# Substitutions in a minibinder against a Streptomyces DUF4262 domain-containing protein

Target sequence: MTTAAPVDDRLLAALAVTIQRCGHAVYADCDPLMVDPTTAYTVGFHAEERSSGYELAIIGMPPRAAARALNDVSDRLWSIPGAFLQPDMILLDVQGYTAKLRPADDSSFLVLSHALYEHKAPALQVLIADPNGFFPDDPAYSNGINGQRLL

Starting binder, 83 residues: MRRRRLLELPLDRGSIVVIEEEDGGEVQVYVYVPAEADDAAADAVIARIARDYDIRSYAYLRERDDRGRPFALNILTGRPRRR

Every structure and outcome described here was computed rather than measured.

## The site

Binder strand 4 paired, backbone to backbone, with target residues V26, A28 and C30. On one flank lay a target helix bearing D8, L11 and L15. On the other lay the target's P63, R64 and R68, whose arginines faced binder helix 1.

Each round modified the best design so far, called the parent sequence. Substituted residues are the binder's, and the residues they contact are the target's.

## Round 1: Q28→K, R62→A

Q28, on strand 3, rested against R10. R62, on strand 4, touched N71 and formed a salt bridge with D75. In predicted binding, the pair made the binder far inferior to the parent sequence. K28 paired with D8, but A62 only grazed T18, and binder R56 lost its backbone hydrogen bond to C30. The new salt bridge probably could not offset these losses.

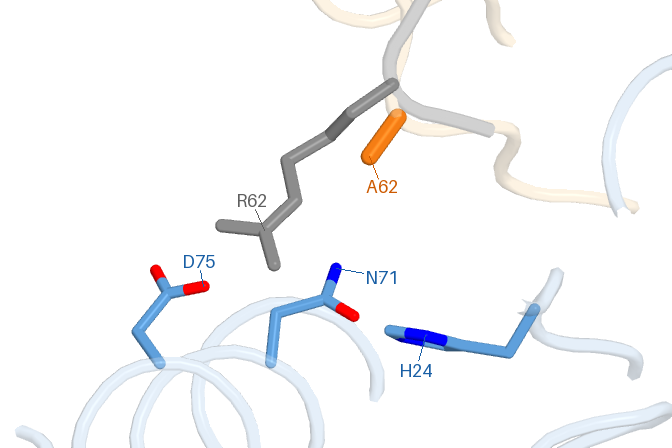
R62→A near target H24, N71 and D75, with the old side chain gray, the new one orange and target residues blue. Here and below, any dashes link polar atoms that lie close in one sampled model; only those that persist from model to model count as bonds in the text.

## Round 2: Q28→R, N74→L

Q28 lay against R10, while N74, on strand 5, brushed R64. This variant's modelled binding was much weaker than the parent's. R28 formed a salt bridge with D8 but sat beside the like-charged R10, and L74 remained marginal. These contacts do not explain so large a drop.

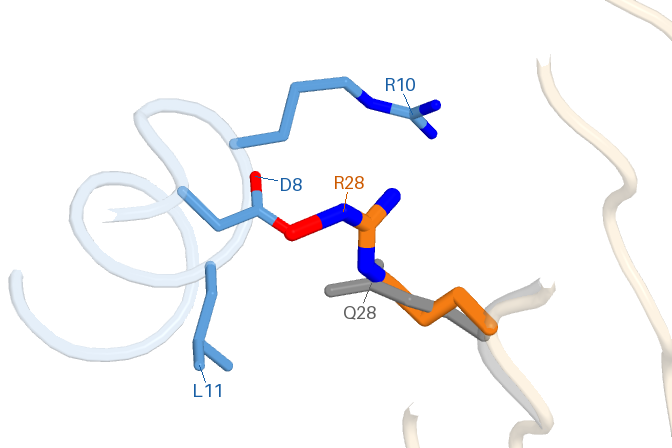
Q28→R near target D8, R10 and L11.

## Round 3: Y58→K

Y58, on strand 4, made a backbone hydrogen bond with A28 and nestled against A28, P63 and R64. With lysine, the predicted interaction was greatly weakened, and no reliable binding pose emerged. A positive charge probably suits this partly nonpolar patch beside R64 poorly.

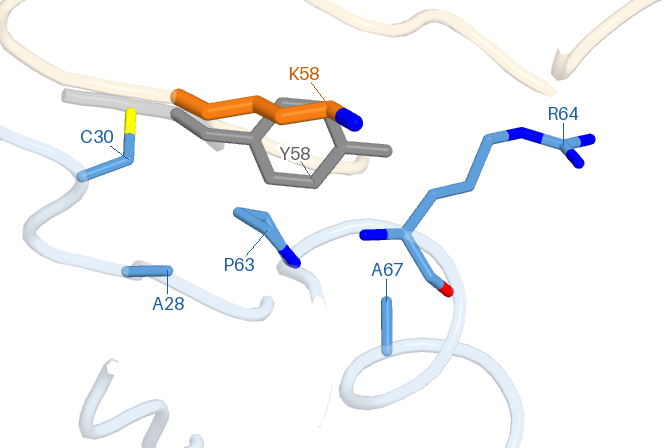
Y58→K, overlaid on the parent's pose, near target A28, P63 and R64.

## Round 4: Y58→F

The same tyrosine, against A28, P63 and R64, lost only its hydroxyl. Phenylalanine made the binder superior in predicted binding, and the variant became the parent sequence. F58 kept the backbone bond and the contacts with P63 and R64, while binder I46 and N74 now engaged R64 too. The patch seems to prefer a wholly nonpolar side chain.

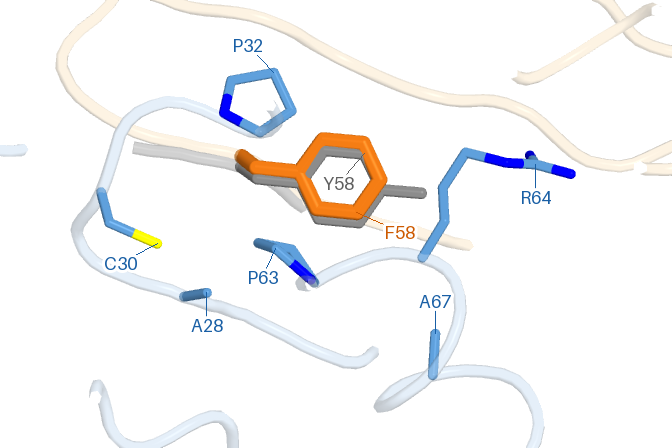
Y58→F near target A28, P63 and R64.

## Round 5: I46→E, R56→V, E63→K

I46, on helix 1, touched P32 and R64. On strand 4, R56 bonded to the backbone of C30, and E63 touched T18 and C22 and paired with R21. Computed binding was far weaker than the parent's. E46 made no lasting contact, V56 lost the backbone bond, and K63 placed a positive charge near R21. Lost packing, frayed strand pairing and repulsion may all have contributed.

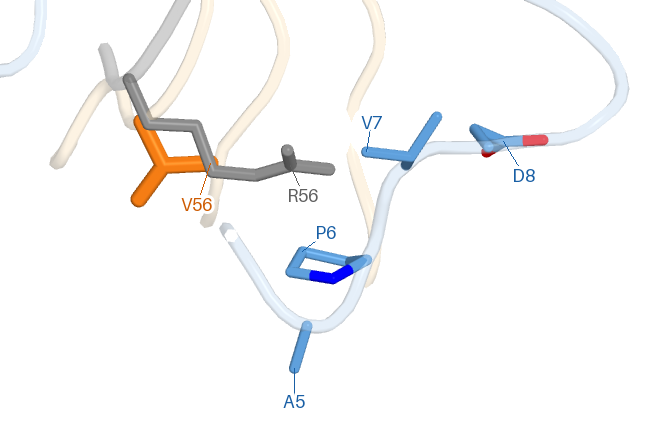
R56→V with target A5, P6, V7 and D8.

## Round 6: E21→K, D43→L, F58→M

E21 (strand 2) and D43 (helix 1) formed salt bridges with R10 and R64, respectively, and F58 lay against P63 and R64. The modelled interaction was severely weakened, and the binder could not be placed confidently. Removing both bridges and the ring together may have been too much.

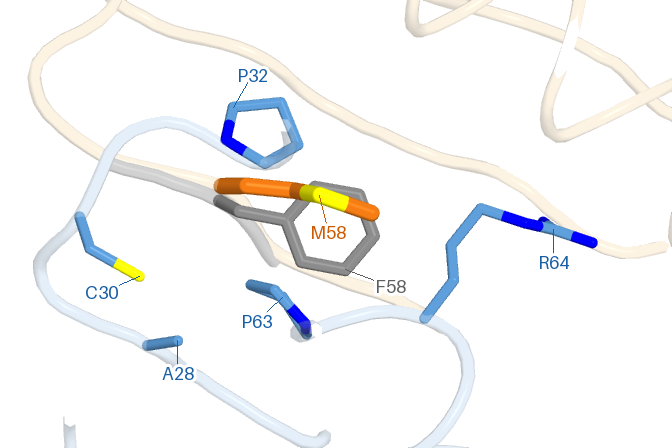
F58→M, overlaid on the parent's pose, near target A28, P63 and R64.

## Round 7: F58→L, N74→L

F58 contacted P63 and R64, and N74 hydrogen-bonded to R64. The two leucines left the binder inferior in predicted binding. L58 kept its backbone bond and P63 contact but no longer reached R64, and L74 replaced a hydrogen bond with simple packing. A looser hold on R64 is a possible cause.

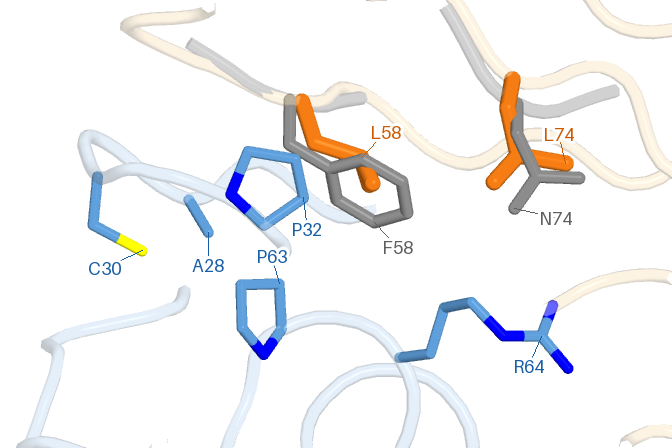
F58→L and N74→L near target A28, P63 and R64.

## Round 8: Q28→R, A41→V, T77→V

Q28 touched R10, A41 (helix 1) had no stable partner, and T77 (strand 5) skimmed L11. Predicted binding was stronger than the parent's, and all three substitutions were carried forward. R28 paired with D8, V41 stayed out of contact, V77 grazed D8, and binder E63 gained a hydrogen bond to T18. No single substitution can be credited, but R28's presence here casts suspicion on N74→L in round 2.

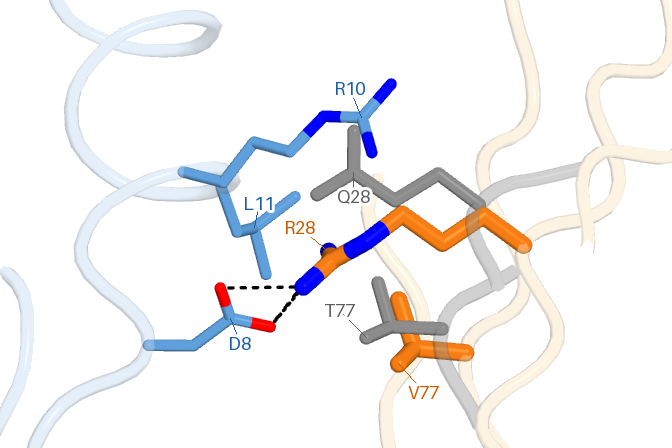
Q28→R and T77→V near target D8, R10 and L11.

## Round 9: A50→F, A59→W

A50, on helix 1, touched L33. A59, on strand 4, scarcely reached L11, L15, V26 and Y27. The computed interaction was strengthened, and this variant became the parent sequence. F50 settled against C30 and P63. W59 spread across L11, L12, L15, Y27 and L112 and hydrogen-bonded to D8, which lost its salt bridge with binder R28. Filling a hydrophobic hollow that alanine had left open probably helped, although the substitutions were not tested separately.

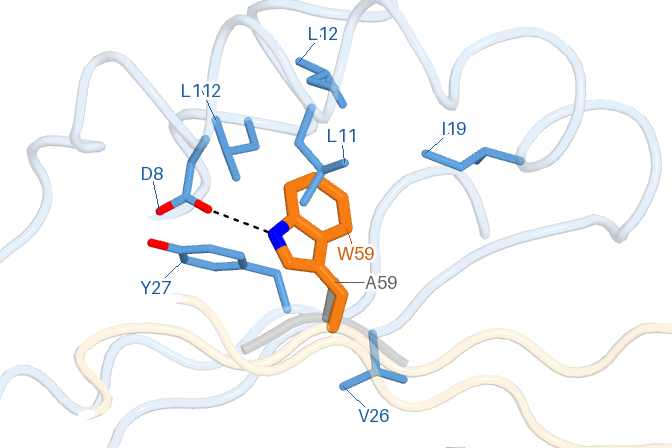
A59→W near target D8, L11, L12, Y27 and L112.

## Round 10: F50→L

F50 rested on C30 and P63. Leucine left predicted binding on par with the parent sequence, which was retained. L50 merely brushed M34, so the ring's contacts appear dispensable, pointing toward W59 as the likelier contributor in round 9.

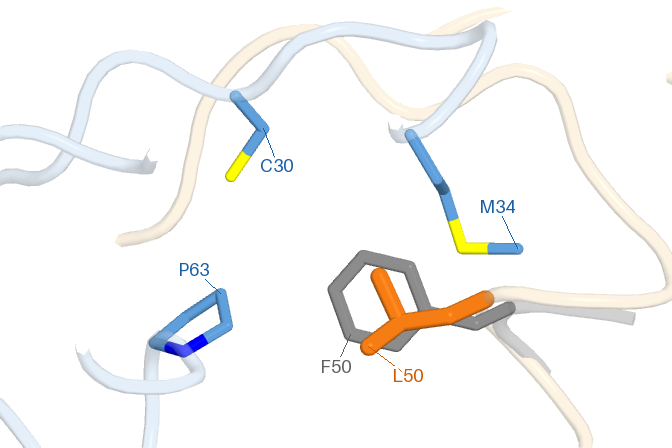
F50→L near target C30, M34 and P63.

## Round 11: R56→H, F58→L, E63→L

R56 bonded to the backbones of C30 and D31, F58 touched P63 and R64, and E63 met T18 and R21. Modelled binding roughly matched that of the parent, which stayed in place. H56 and L58 kept the backbone bonds to C30 and A28, and L63 leaned on C22. Preserved strand pairing may explain the tolerance, and the result again suggests that N74→L mattered in round 7.

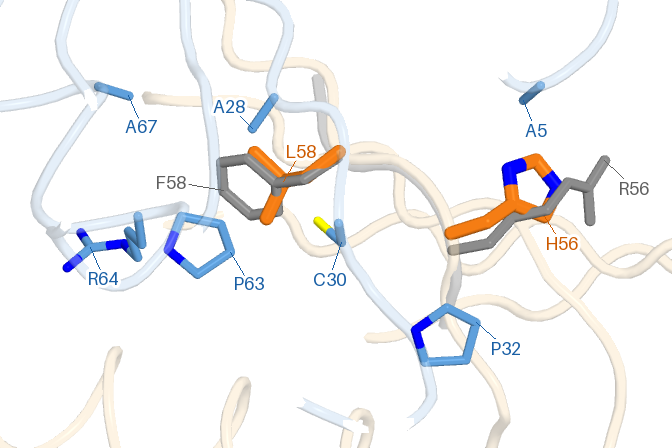
F58→L and R56→H near target A28, C30, P63 and R64.

## Round 12: D39→N

D39, on helix 1, formed salt bridges with R64 and R68. With asparagine, the predicted interaction was preserved, and the parent was kept. N39 hydrogen-bonded to both arginines, so a neutral polar partner seems sufficient here.

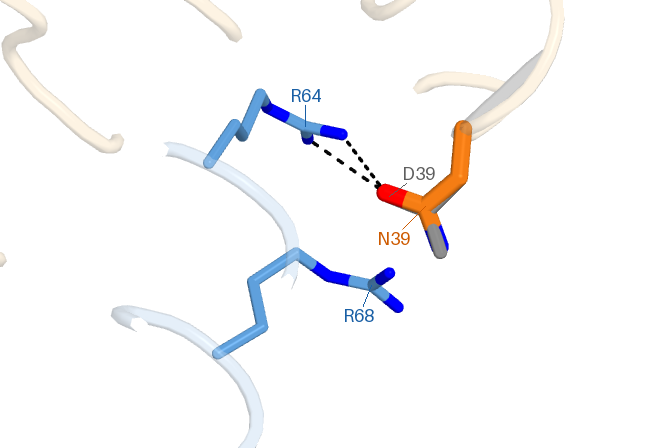
D39→N near target R64 and R68.

## Round 13: D43→H

D43 paired with R64. Histidine left the binder level with the parent in computed binding and was not adopted. H43 hardly reached R64, suggesting that this salt bridge was expendable while binder D39 remained.

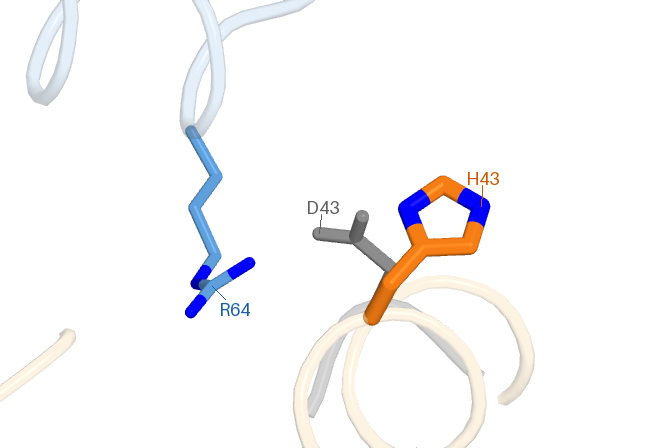
D43→H near target R64.

## Round 14: F58→R

F58 sat against P63 and R64. The arginine variant's expected binding was far weaker than the parent's, and its pose was uncertain. As with lysine, the likely problem was a positive charge on a nonpolar surface next to R64.

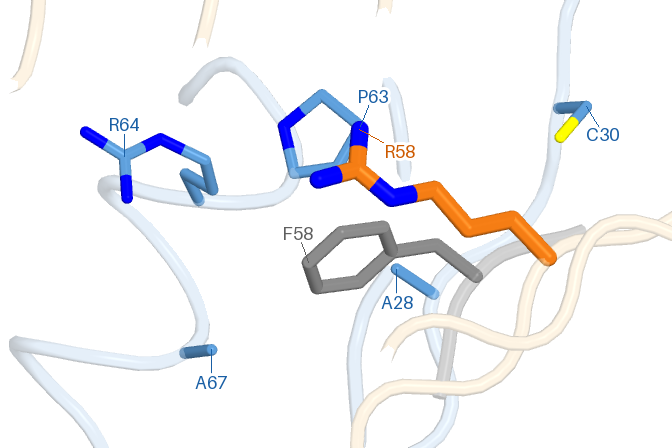
F58→R near target A28, P63 and R64.

## Round 15: D39→W, D43→W

Both aspartates paired with R64, and D39 also with R68. The modelled interaction was sharply weakened, leaving no trustworthy pose. Each charge had been dispensable alone, so the cause may have been tryptophan's bulk, the loss of both acids at once, or a combination.

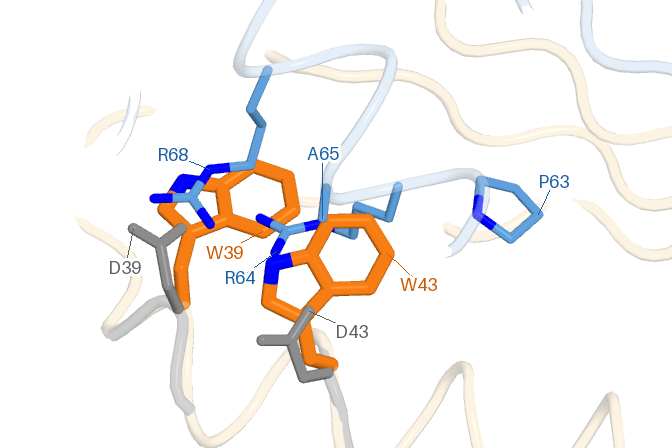
D39→W and D43→W, overlaid on the parent's pose, near target R64 and R68.

## Round 16: F50→W, R56→Y, W59→L

F50 touched C30 and P63, R56 bonded to C30 and D31, and W59 filled the hollow around L11. The substitutions left predicted binding comparable to the parent's and were not carried forward. W50 added M34, Y56 kept the C30 bond, and L59 still reached L11, L15 and Y27. Leucine may cover enough of the hollow, though W50 or the restored bridge from binder R28 to D8 could have compensated.

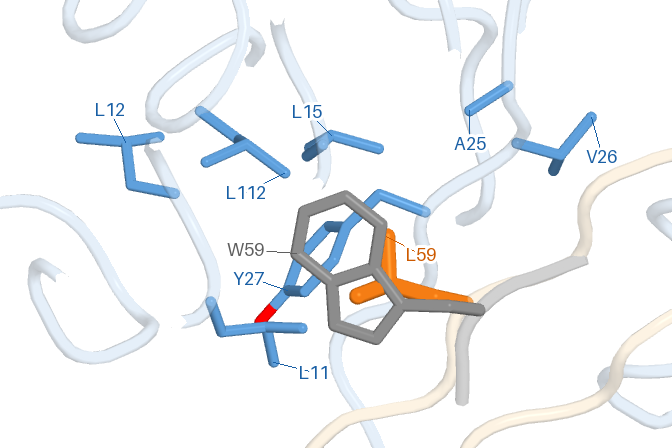
W59→L near target L11, L15 and Y27.

## Round 17: D43→E

D43 formed a salt bridge with R64. The glutamate variant's computed binding was about equal to the parent's, and aspartate stayed. E43 made the same bridge, apparently gaining nothing from its extra length.

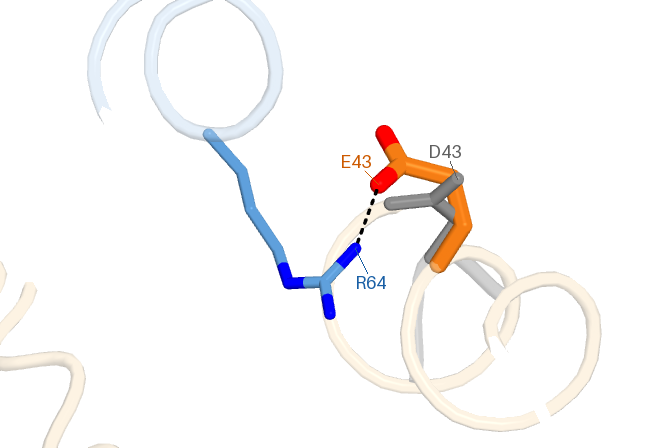
D43→E near target R64.

## Round 18: A42→W, F58→I, R62→I

A42, on helix 1, grazed R64, F58 touched P63 and R64, and R62 engaged N71 and D75. The predicted interaction was greatly weakened, with no dependable pose. Crowding near R64, a poorly fitting branched side chain at 58 and loss of the D75 salt bridge are all plausible causes.

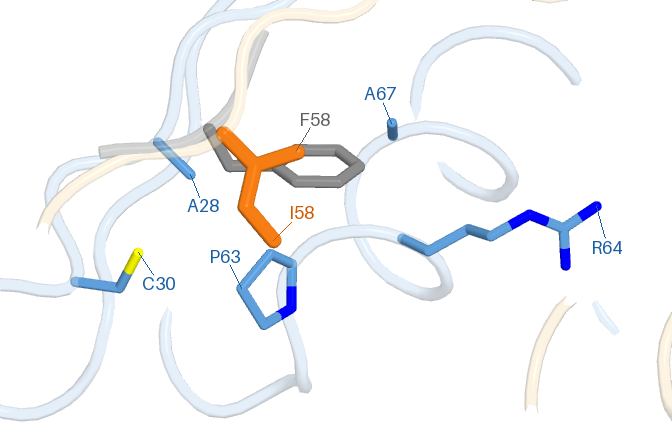
F58→I, overlaid on the parent's pose, near target A28, P63 and R64.

## The resulting design

The best design was the round 9 variant, carrying Q28→R, A41→V, A50→F, Y58→F, A59→W and T77→V. Its predicted binding was far better than the starting binder's, and its interface was modelled with confidence.

Final sequence: MRRRRLLELPLDRGSIVVIEEEDGGEVRVYVYVPAEADDAVADAVIARIFRDYDIRSFWYLRERDDRGRPFALNILVGRPRRR

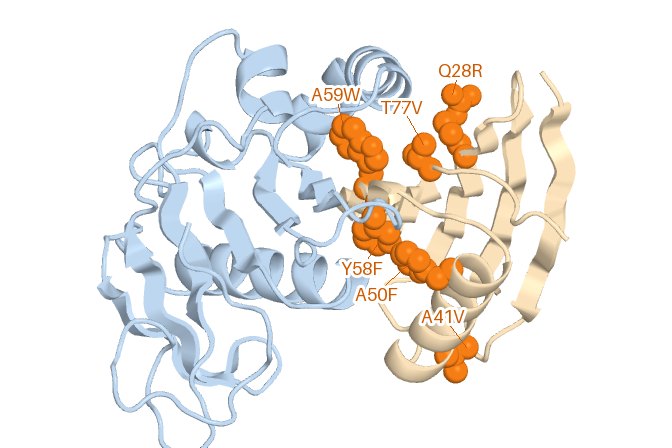
The whole final complex, with the target pale blue, the binder pale orange and side chains that differ from the start as orange spheres.

## What this target wants from a binder

The predictions favored a strand whose positions 56, 58 and 60 paired with the backbone of target C30, A28 and V26, with hydrophobic side chains on both faces. At binder position 58, phenylalanine outperformed tyrosine against target P63 and R64. At 59, the best design placed tryptophan among target L11, L15 and Y27. Leucine was tolerated at each in certain combinations, and binder positions 50 and 56 accepted several side chains.

Around this core, the favored designs offered polar partners to target R64 and R68 from positions 39 and 43, though either charge alone could go. They also kept binder R62 opposite target D75 and retained binder N74, although neither was tested alone.

The predictions argued most clearly against a positive charge at binder position 58. They also disfavored tryptophans at both 39 and 43, and combinations that broke the backbone pairing with target C30.